# Substitutions in a nanobody directed at a DUF1652 protein

The target was a DUF1652 domain-containing protein from the Pseudomonas syringae group.

Target sequence: MYSKPDLQRVLETAFLPSRCECVIAGETFSVKLFNPESGDIELYVTGMPLSDLASSRSIAHLVLSLREQRDLMAKMELSMRRLA

Starting nanobody, numbered sequentially along the chain: QVQLQESGGGLVQPGGSLRLSCAASGSDISDANIGWYRQAPGKQREPVAISLSSGGTDYAEPVKGRFTISRDNAQNKVYLQMNSLKPEDTAVYYCWLADPSSRQISWGQGTQVTVSS

Co-folded model of the target and the binder:
């Protein structure tokens, strides 16, 4: 089981050079990725289930999922038109 | 903060229909892209349908012609009408909202749809 500081460290390593803020609240968690130079938000995902944090395997899937969501946000209309 | 609440799932026979609803709060859906993903047991979440704030819609190939997404901006809700349901449509269906201005993605908790004889 991962602590909040360990989770933030893993996510920041996976998303360099972005910085990460993680919040765990109740049954869900959120992740905010942002550009450290500008402070601009690159991706902010909320409502994710705590089961995503249960093991190193589930966190690896979370990292892949977050990369997909970041790419989707960056290419919103083109990606959604092709995928949907 | 943005919250999404799905409803309308259930058990239905093959060939049947269901209508899913998603109520949003904390964001005006008229300014957002909003839609549906689904996740079958043991599989990754996959997109199903999206309604763009610009007015466009799009669908995943397996559901084209059978599913229809629609909005009610006055009630801040989005719907998924699912017709001609097949067993392979069995999944948890998640409402999903993307707000380009805040770069925020929000997920609902999901509603179970089971298509079985």
């Amino acid at each position: 089981m991962y602590s909040k500081p360990d989770l933030q460290r893993v996510l920041e390593t996976a998303f360099l050079p972005s910085r990460c803020e993680c919040v765990i609240a109740g049954e869900t968690f959120s992740v905010k990725l942002f550009n450290p130079e500008s402070g601009d938000i690159e991706l902010y995902v909320t409502g994710m289930p705590l089961s995503d944090l249960a093991s190193s395997r589930s966190i690896a899937h979370l990292v892949l999922s977050l990369r997909e969501q970041r790419d989707l946000m960056a290419k919103m209309e083109l990606s959604m038109r092709r995928l949907a | 903060q943005v919250q999404l609440q799905e409803s309308g799932g259930g058990l239905v026979q093959p060939g049947g229909s269901l209508r899913l609803s998603c109520a949003a709060s904390g964001s005006d859906i008229s300014d957002a892209n909003i839609g549906w993903y689904r996740q079958a047991p043991g599989k990754q979440r996959e997109p199903v349908a999206i309604s763009l704030s610009s007015g466009g819609t799009d669908y995943a190939e397996p559901v084209k012609g059978r599913f229809t997404i629609s909005r009610d901006n006055a009630q801040n809700k989005v719907y998924l009408q699912m017709n001609s349901l097949k067993p392979e449509d069995t999944a948890v269906y998640y409402c999903w909202l993307a707000d380009p201005s805040s770069r925020q993605i929000s997920w609902g908790q999901g509603t179970q749809v089971t298509v079985s004889s």

The site comprised a target strand and a neighbouring helix. Binder Arg103 and Ile105 in CDR3, with framework Trp107, formed backbone hydrogen bonds to the strand at Tyr44 and Thr46. On the helix, target Met76 lay against binder Asn33, Trp96 and Ala98. All structures and outcomes here came from computational prediction and assessment of the interface, not from measurement.

## 1. S54M+R103N

Binder Ser54, in CDR2, had no steady target contact, while Arg103 lay against target Ile41 and Glu42. The mutant was a poorer predicted binder and was discarded. It could not be placed reliably, and neither substitution could be singled out.

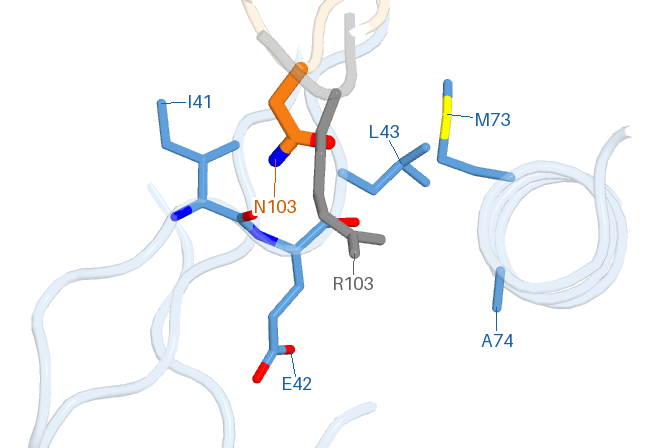
R103N overlaid on the earlier pose, with the old side chain gray, the new orange, and target residues including Ile41 and Glu42 blue. In every panel, a dashed line is a polar contact in that particular model; the text goes by what most predictions agree on, which may be fewer bonds.

## 2. I105L

Binder Ile105 sat among target Leu43, Val45, Gln69 and Met73. Leucine was predicted to destabilize the complex. No dependable pose emerged, suggesting that this largely hydrophobic patch was sensitive to side-chain shape.

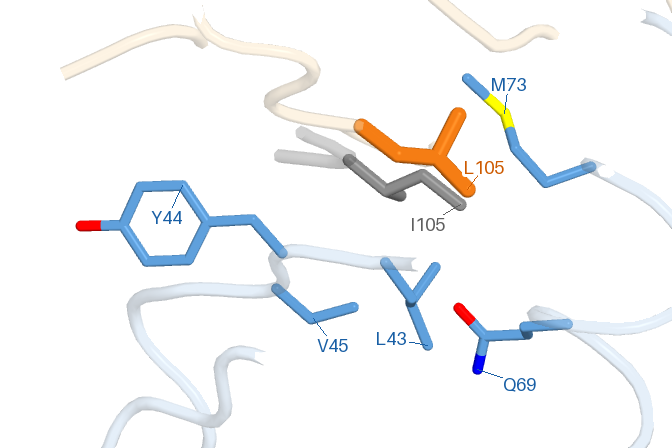
I105L beside target Leu43, Val45, Gln69 and Met73.

## 3. L52F+R103K

Binder Leu52, in CDR2, lacked a steady partner, and Arg103 touched target Ile41 and Glu42. A better predicted binder, this mutant became the best design so far. Lys103 kept those contacts and added a salt bridge to target Glu77, while binder Pro100 reached target Met73. The charge pairing may have helped, although Phe52 could have acted indirectly.

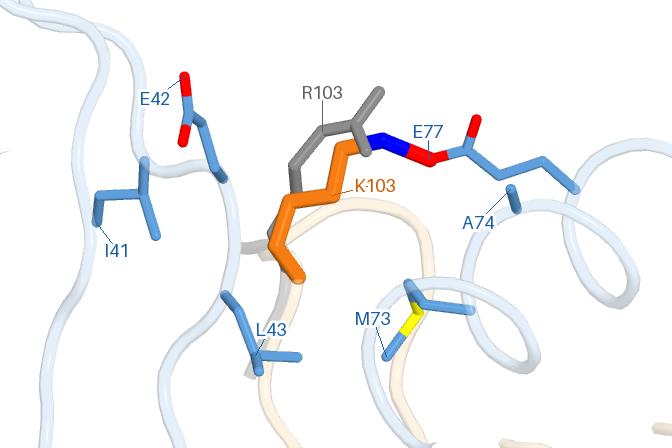
R103K beside target Ile41, Glu42 and Glu77.

## 4. G56Y+K103R

Binder Gly56, in CDR2, made no steady contact, whereas Lys103 paired with target Glu77. The substitutions were predicted to stabilize the complex and were kept. Arg103 retained the salt bridge, hydrogen-bonded to the target Ile41 backbone and added packing against Met73 and Glu77, although binder Ile105 left target Leu43. The starting arginine had lacked these interactions, so its surroundings probably mattered, even though Tyr56 found no partner.

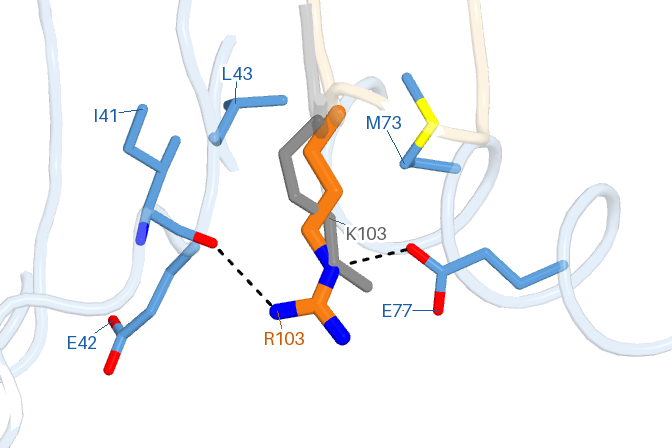
K103R beside target Ile41, Met73 and Glu77.

## 5. S102L

Binder Ser102, in CDR3, only grazed target Ile41. Leucine gave a better predicted binder and was carried forward. Its contact was equally marginal, leaving the gain unexplained.

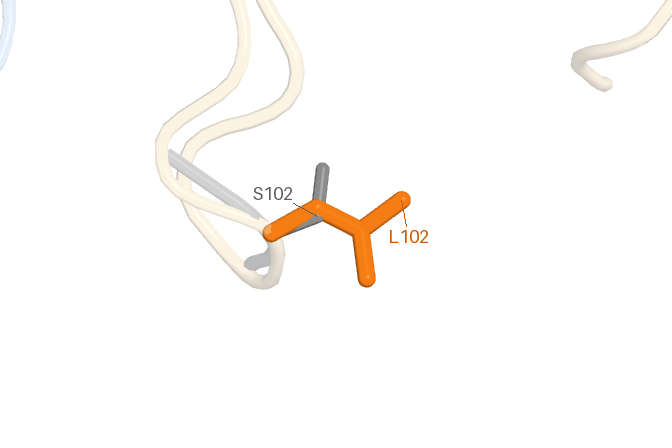
S102L, with no target residue near enough to draw.

## 6. S54I+R103P

Binder Ser54 had no steady partner, but Arg103 engaged both target strand and helix. This pair was predicted to destabilize the complex greatly. No reliable pose was found, plausibly because proline lacks an amide hydrogen for strand pairing and cannot form a salt bridge, though Ile54 may have contributed.

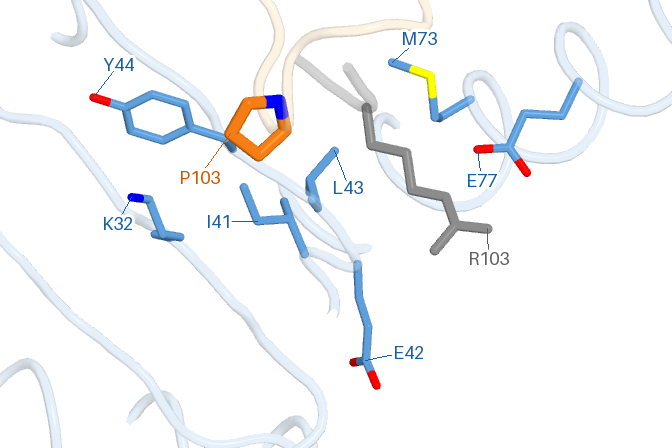
R103P overlaid on the earlier pose, near target Ile41, Tyr44 and Glu77.

## 7. R103S

Binder Arg103 paired with target Glu77 while lying near the like charge of target Arg81. Serine alone made a far poorer predicted binder. Its placement was uncertain, but arginine's reach and charge probably outweighed any repulsion.

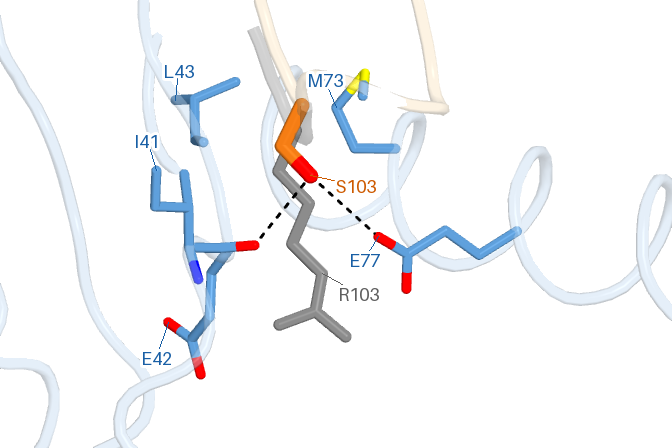
R103S beside target Ile41, Glu42 and Glu77.

## 8. F52R+P100A

Binder Phe52 brushed target Met76, and Pro100, in CDR3, rested on target Met76 and Met80. Predicted binding was essentially unchanged, and neither substitution was kept. Ala100 held only Met76, Arg52 had no steady contact, and binder Trp96 and Arg103 lost some packing. Gains elsewhere, including a salt bridge from binder Arg45 to target Asp52, may have compensated.

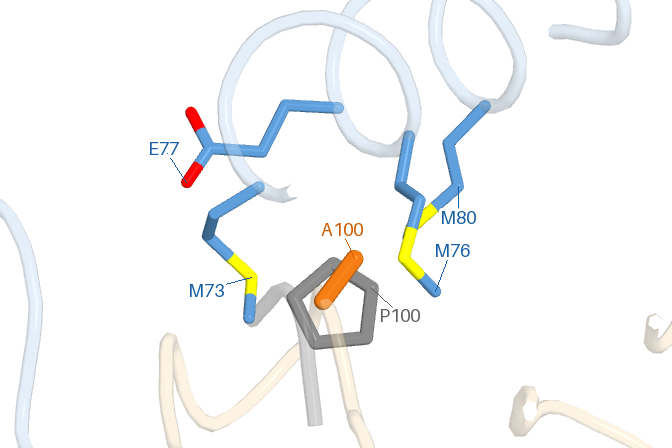
P100A beside target Met76 and Met80.

## 9. L102W+S106T

In CDR3, Leu102 skimmed target Ile41 and Ser106 hydrogen-bonded to target Thr46. The result was a far poorer predicted binder. Without a trustworthy pose, the effects of tryptophan's bulk and threonine's branching could not be separated.

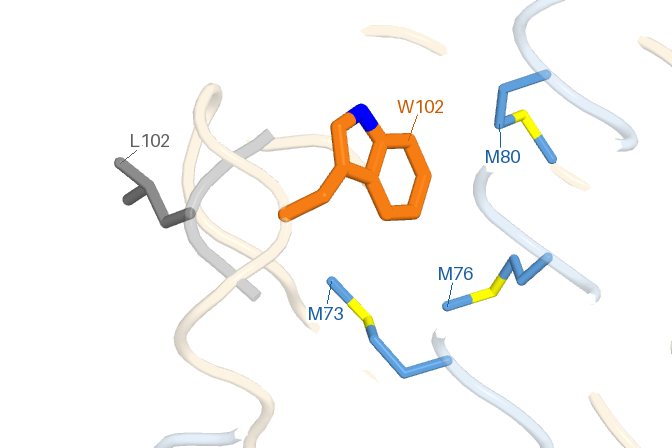
L102W beside target Met73, Met76 and Met80.

## 10. A98W+R103F

Binder Ala98 touched target Met76, and Arg103 bridged to target Glu77. Strong destabilization of the complex was predicted. The mutant had no well-defined placement; tryptophan may have crowded the helix, and phenylalanine could not replace the charge.

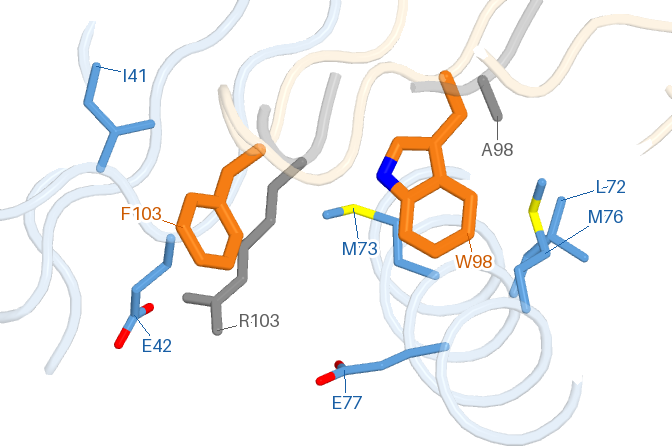
A98W+R103F beside target Ile41, Met76 and Glu77.

## 11. P100I+I105V

Binder Pro100 contacted target Met76 and Met80, and Ile105 contacted target Val45, Gln69 and Met73. The mutant was a much poorer predicted binder. Ile100 added target Met73 and Glu77, but Arg103 stopped packing against the latter. Val105 kept its backbone bonds yet lost Gln69 and Met73, suggesting that it was too short to reach the helix.

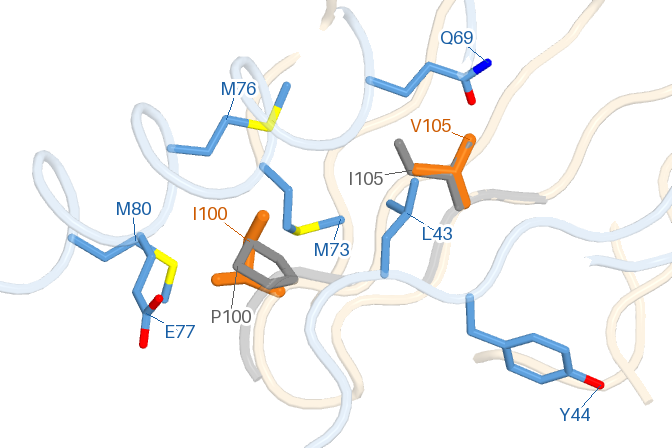
P100I+I105V beside target Gln69, Met73 and Met76.

## 12. W96I+Q104Y

In CDR3, Trp96 covered target Leu72 and Met76, and Gln104 leaned on target Tyr44. Together the substitutions were predicted to destabilize the complex severely. Tyr104 added packing and a hydrogen bond at target Thr46, but Ile96 had no steady contact and Arg103 lost its bond to target Ile41. Uncovering the hydrophobic helix surface probably contributed.

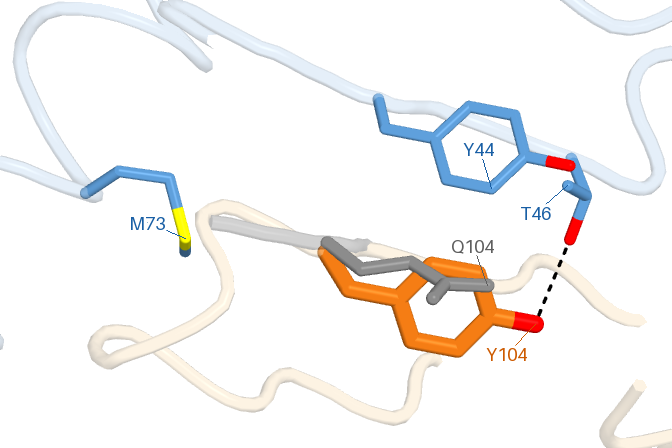
Q104Y beside target Tyr44 and Thr46.

## 13. P100H+S106H

Binder Pro100 lay on target Met76 and Met80, and Ser106 bonded to target Thr46. The histidines produced a poorer predicted binder. Both preserved those contacts and new ones appeared, but Trp96 lost packing with target Met76, and Arg103 with target Glu42 and Glu77. The larger rings may have displaced these neighbours.

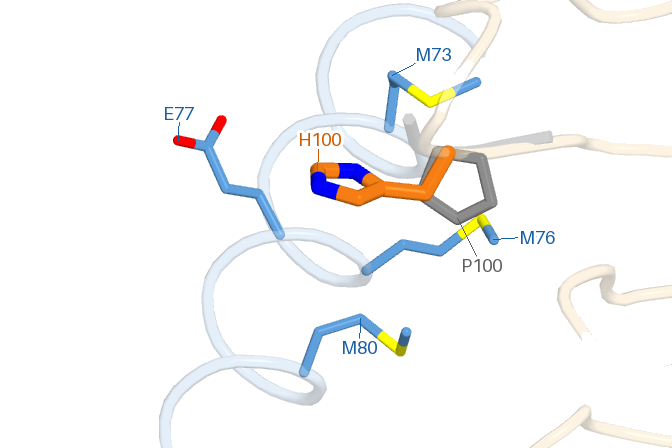
P100H beside target Met76, Glu77 and Met80.

## 14. I105S+S106V

Binder Ile105 touched target Val45, Gln69 and Met73, beside the bond from Ser106 to target Thr46. This mutant was a far poorer predicted binder. It could not be positioned with confidence, perhaps because it gave up both a hydrophobic side chain at 105 and a hydroxyl at 106.

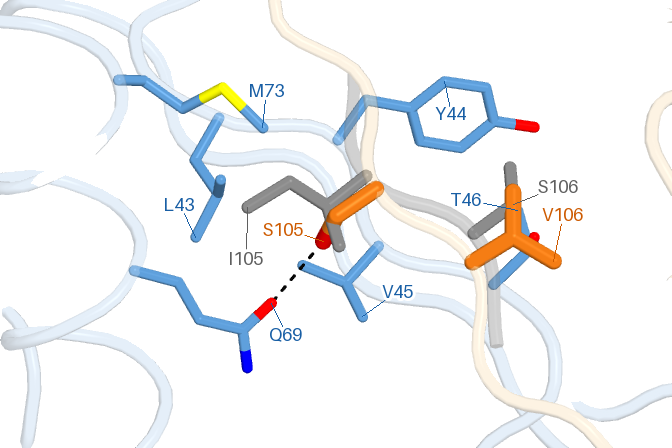
I105S+S106V beside target Val45, Thr46 and Gln69.

## 15. P100V+L102K

Binder Pro100 met target Met76 and Met80, while Leu102 scarcely reached target Ile41. The pair was predicted to stabilize the complex and gave the best design so far. Val100 settled against target Met73, Met76 and Glu77, Lys102 stayed peripheral, and Ile105 lost target Val45. Valine may have fitted the helix better, or lysine suited the acidic surroundings; neither was tested alone.

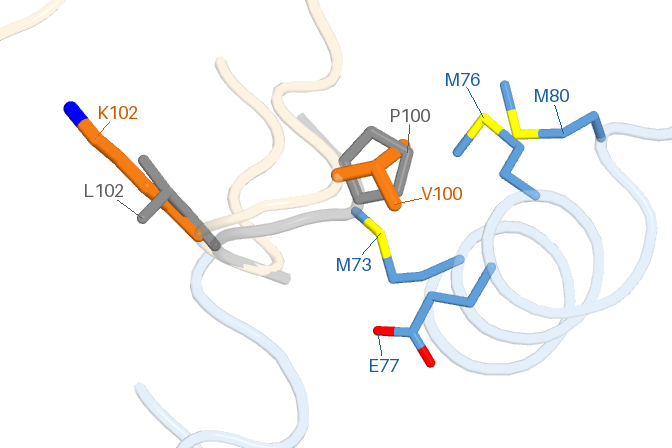
P100V+L102K beside target Met73, Met76 and Glu77.

## 16. F52L+S106K

Binder Phe52 had no steady contact, and Ser106 hydrogen-bonded to target Thr46. A much poorer predicted binder resulted. Leu52 reached target Met76, while Lys106 touched Thr46 without the hydrogen bond, a possible source of the loss.

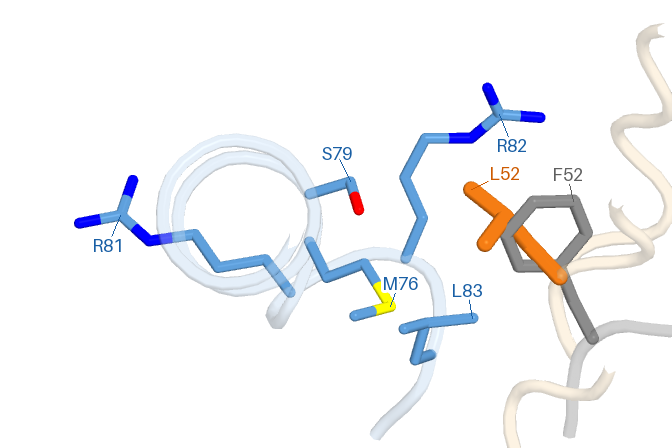
F52L beside target Met76, Ser79 and Arg82.

## 17. R103N

Binder Arg103 spanned target Ile41, Glu42, Met73 and Glu77. Asparagine was predicted to destabilize the complex. It kept the hydrogen bonds to the target backbone but lost the salt bridge and packed only against Glu42, while binder Val100 left target Met76. Length and positive charge again appeared to matter.

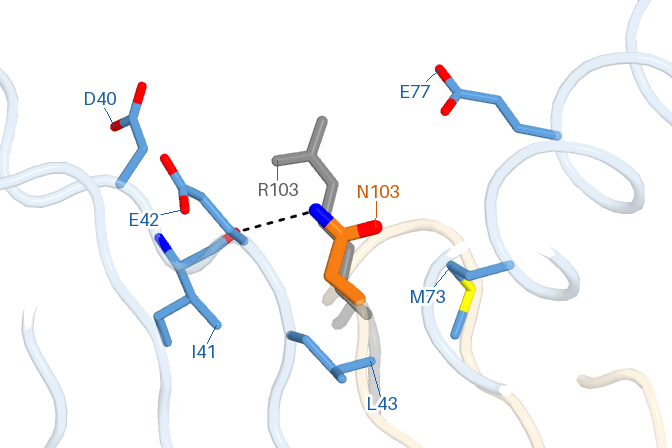
R103N beside target Ile41, Glu42 and Glu77.

## 18. Y56L+Y59M

Neither Tyr56 nor Tyr59, both in CDR2, steadily touched the target. Predicted binding stayed about the same, and the mutant was not adopted. The new residues also lacked partners, consistent with a tolerant region, although binder Trp107 lost contact with target Gly47.

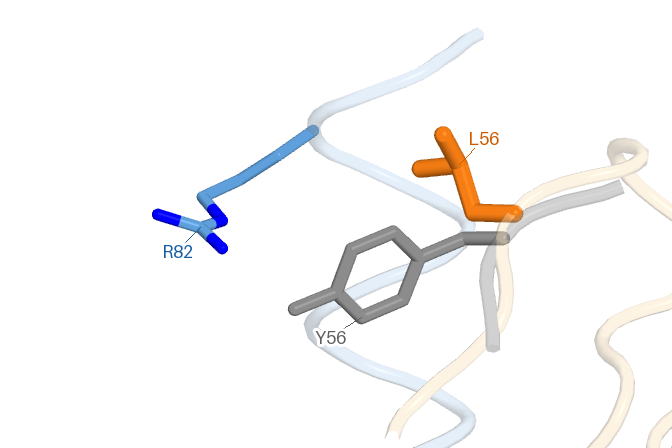
Y56L beside target Arg82.

## The final design and what the predictions favored

The best design overall was mutant 15, carrying L52F+G56Y+P100V+S102K relative to the start. It was a far better predicted binder than the starting nanobody, with a confidently modelled interface.

Final sequence: QVQLQESGGGLVQPGGSLRLSCAASGSDISDANIGWYRQAPGKQREPVAISFSSGYTDYAEPVKGRFTISRDNAQNKVYLQMNSLKPEDTAVYYCWLADVSKRQISWGQGTQVTVSS

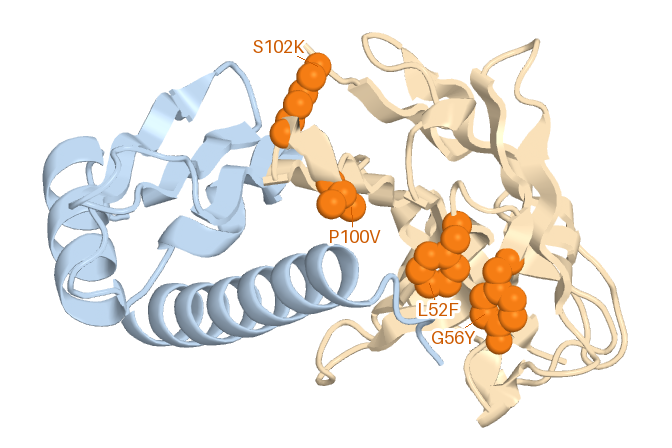
The final complex, with the target pale blue, the binder pale orange and the substituted side chains as orange spheres.

The predictions favored a binder that paired its backbone with target Tyr44 and Thr46 through positions 103, 105 and 107, while its side chains reached the helix. Position 103 did best with a long, positive residue facing target Glu77, and 105 with isoleucine, for which even leucine was a poorer substitute. Trp96, a small Ala98 and a compact, nonpolar Val100 covered target Met76, and Ser106 hydrogen-bonded to target Thr46, although the evidence for these came only from paired substitutions.

The predictions disfavored uncharged residues at 103 and, less certainly, smaller ones at 96 or 105 and larger ones at 98 or 106. Binder positions 52, 56, 59 and 102 left more room for variation, and extra contacts did not reliably offset disturbance of the central ones.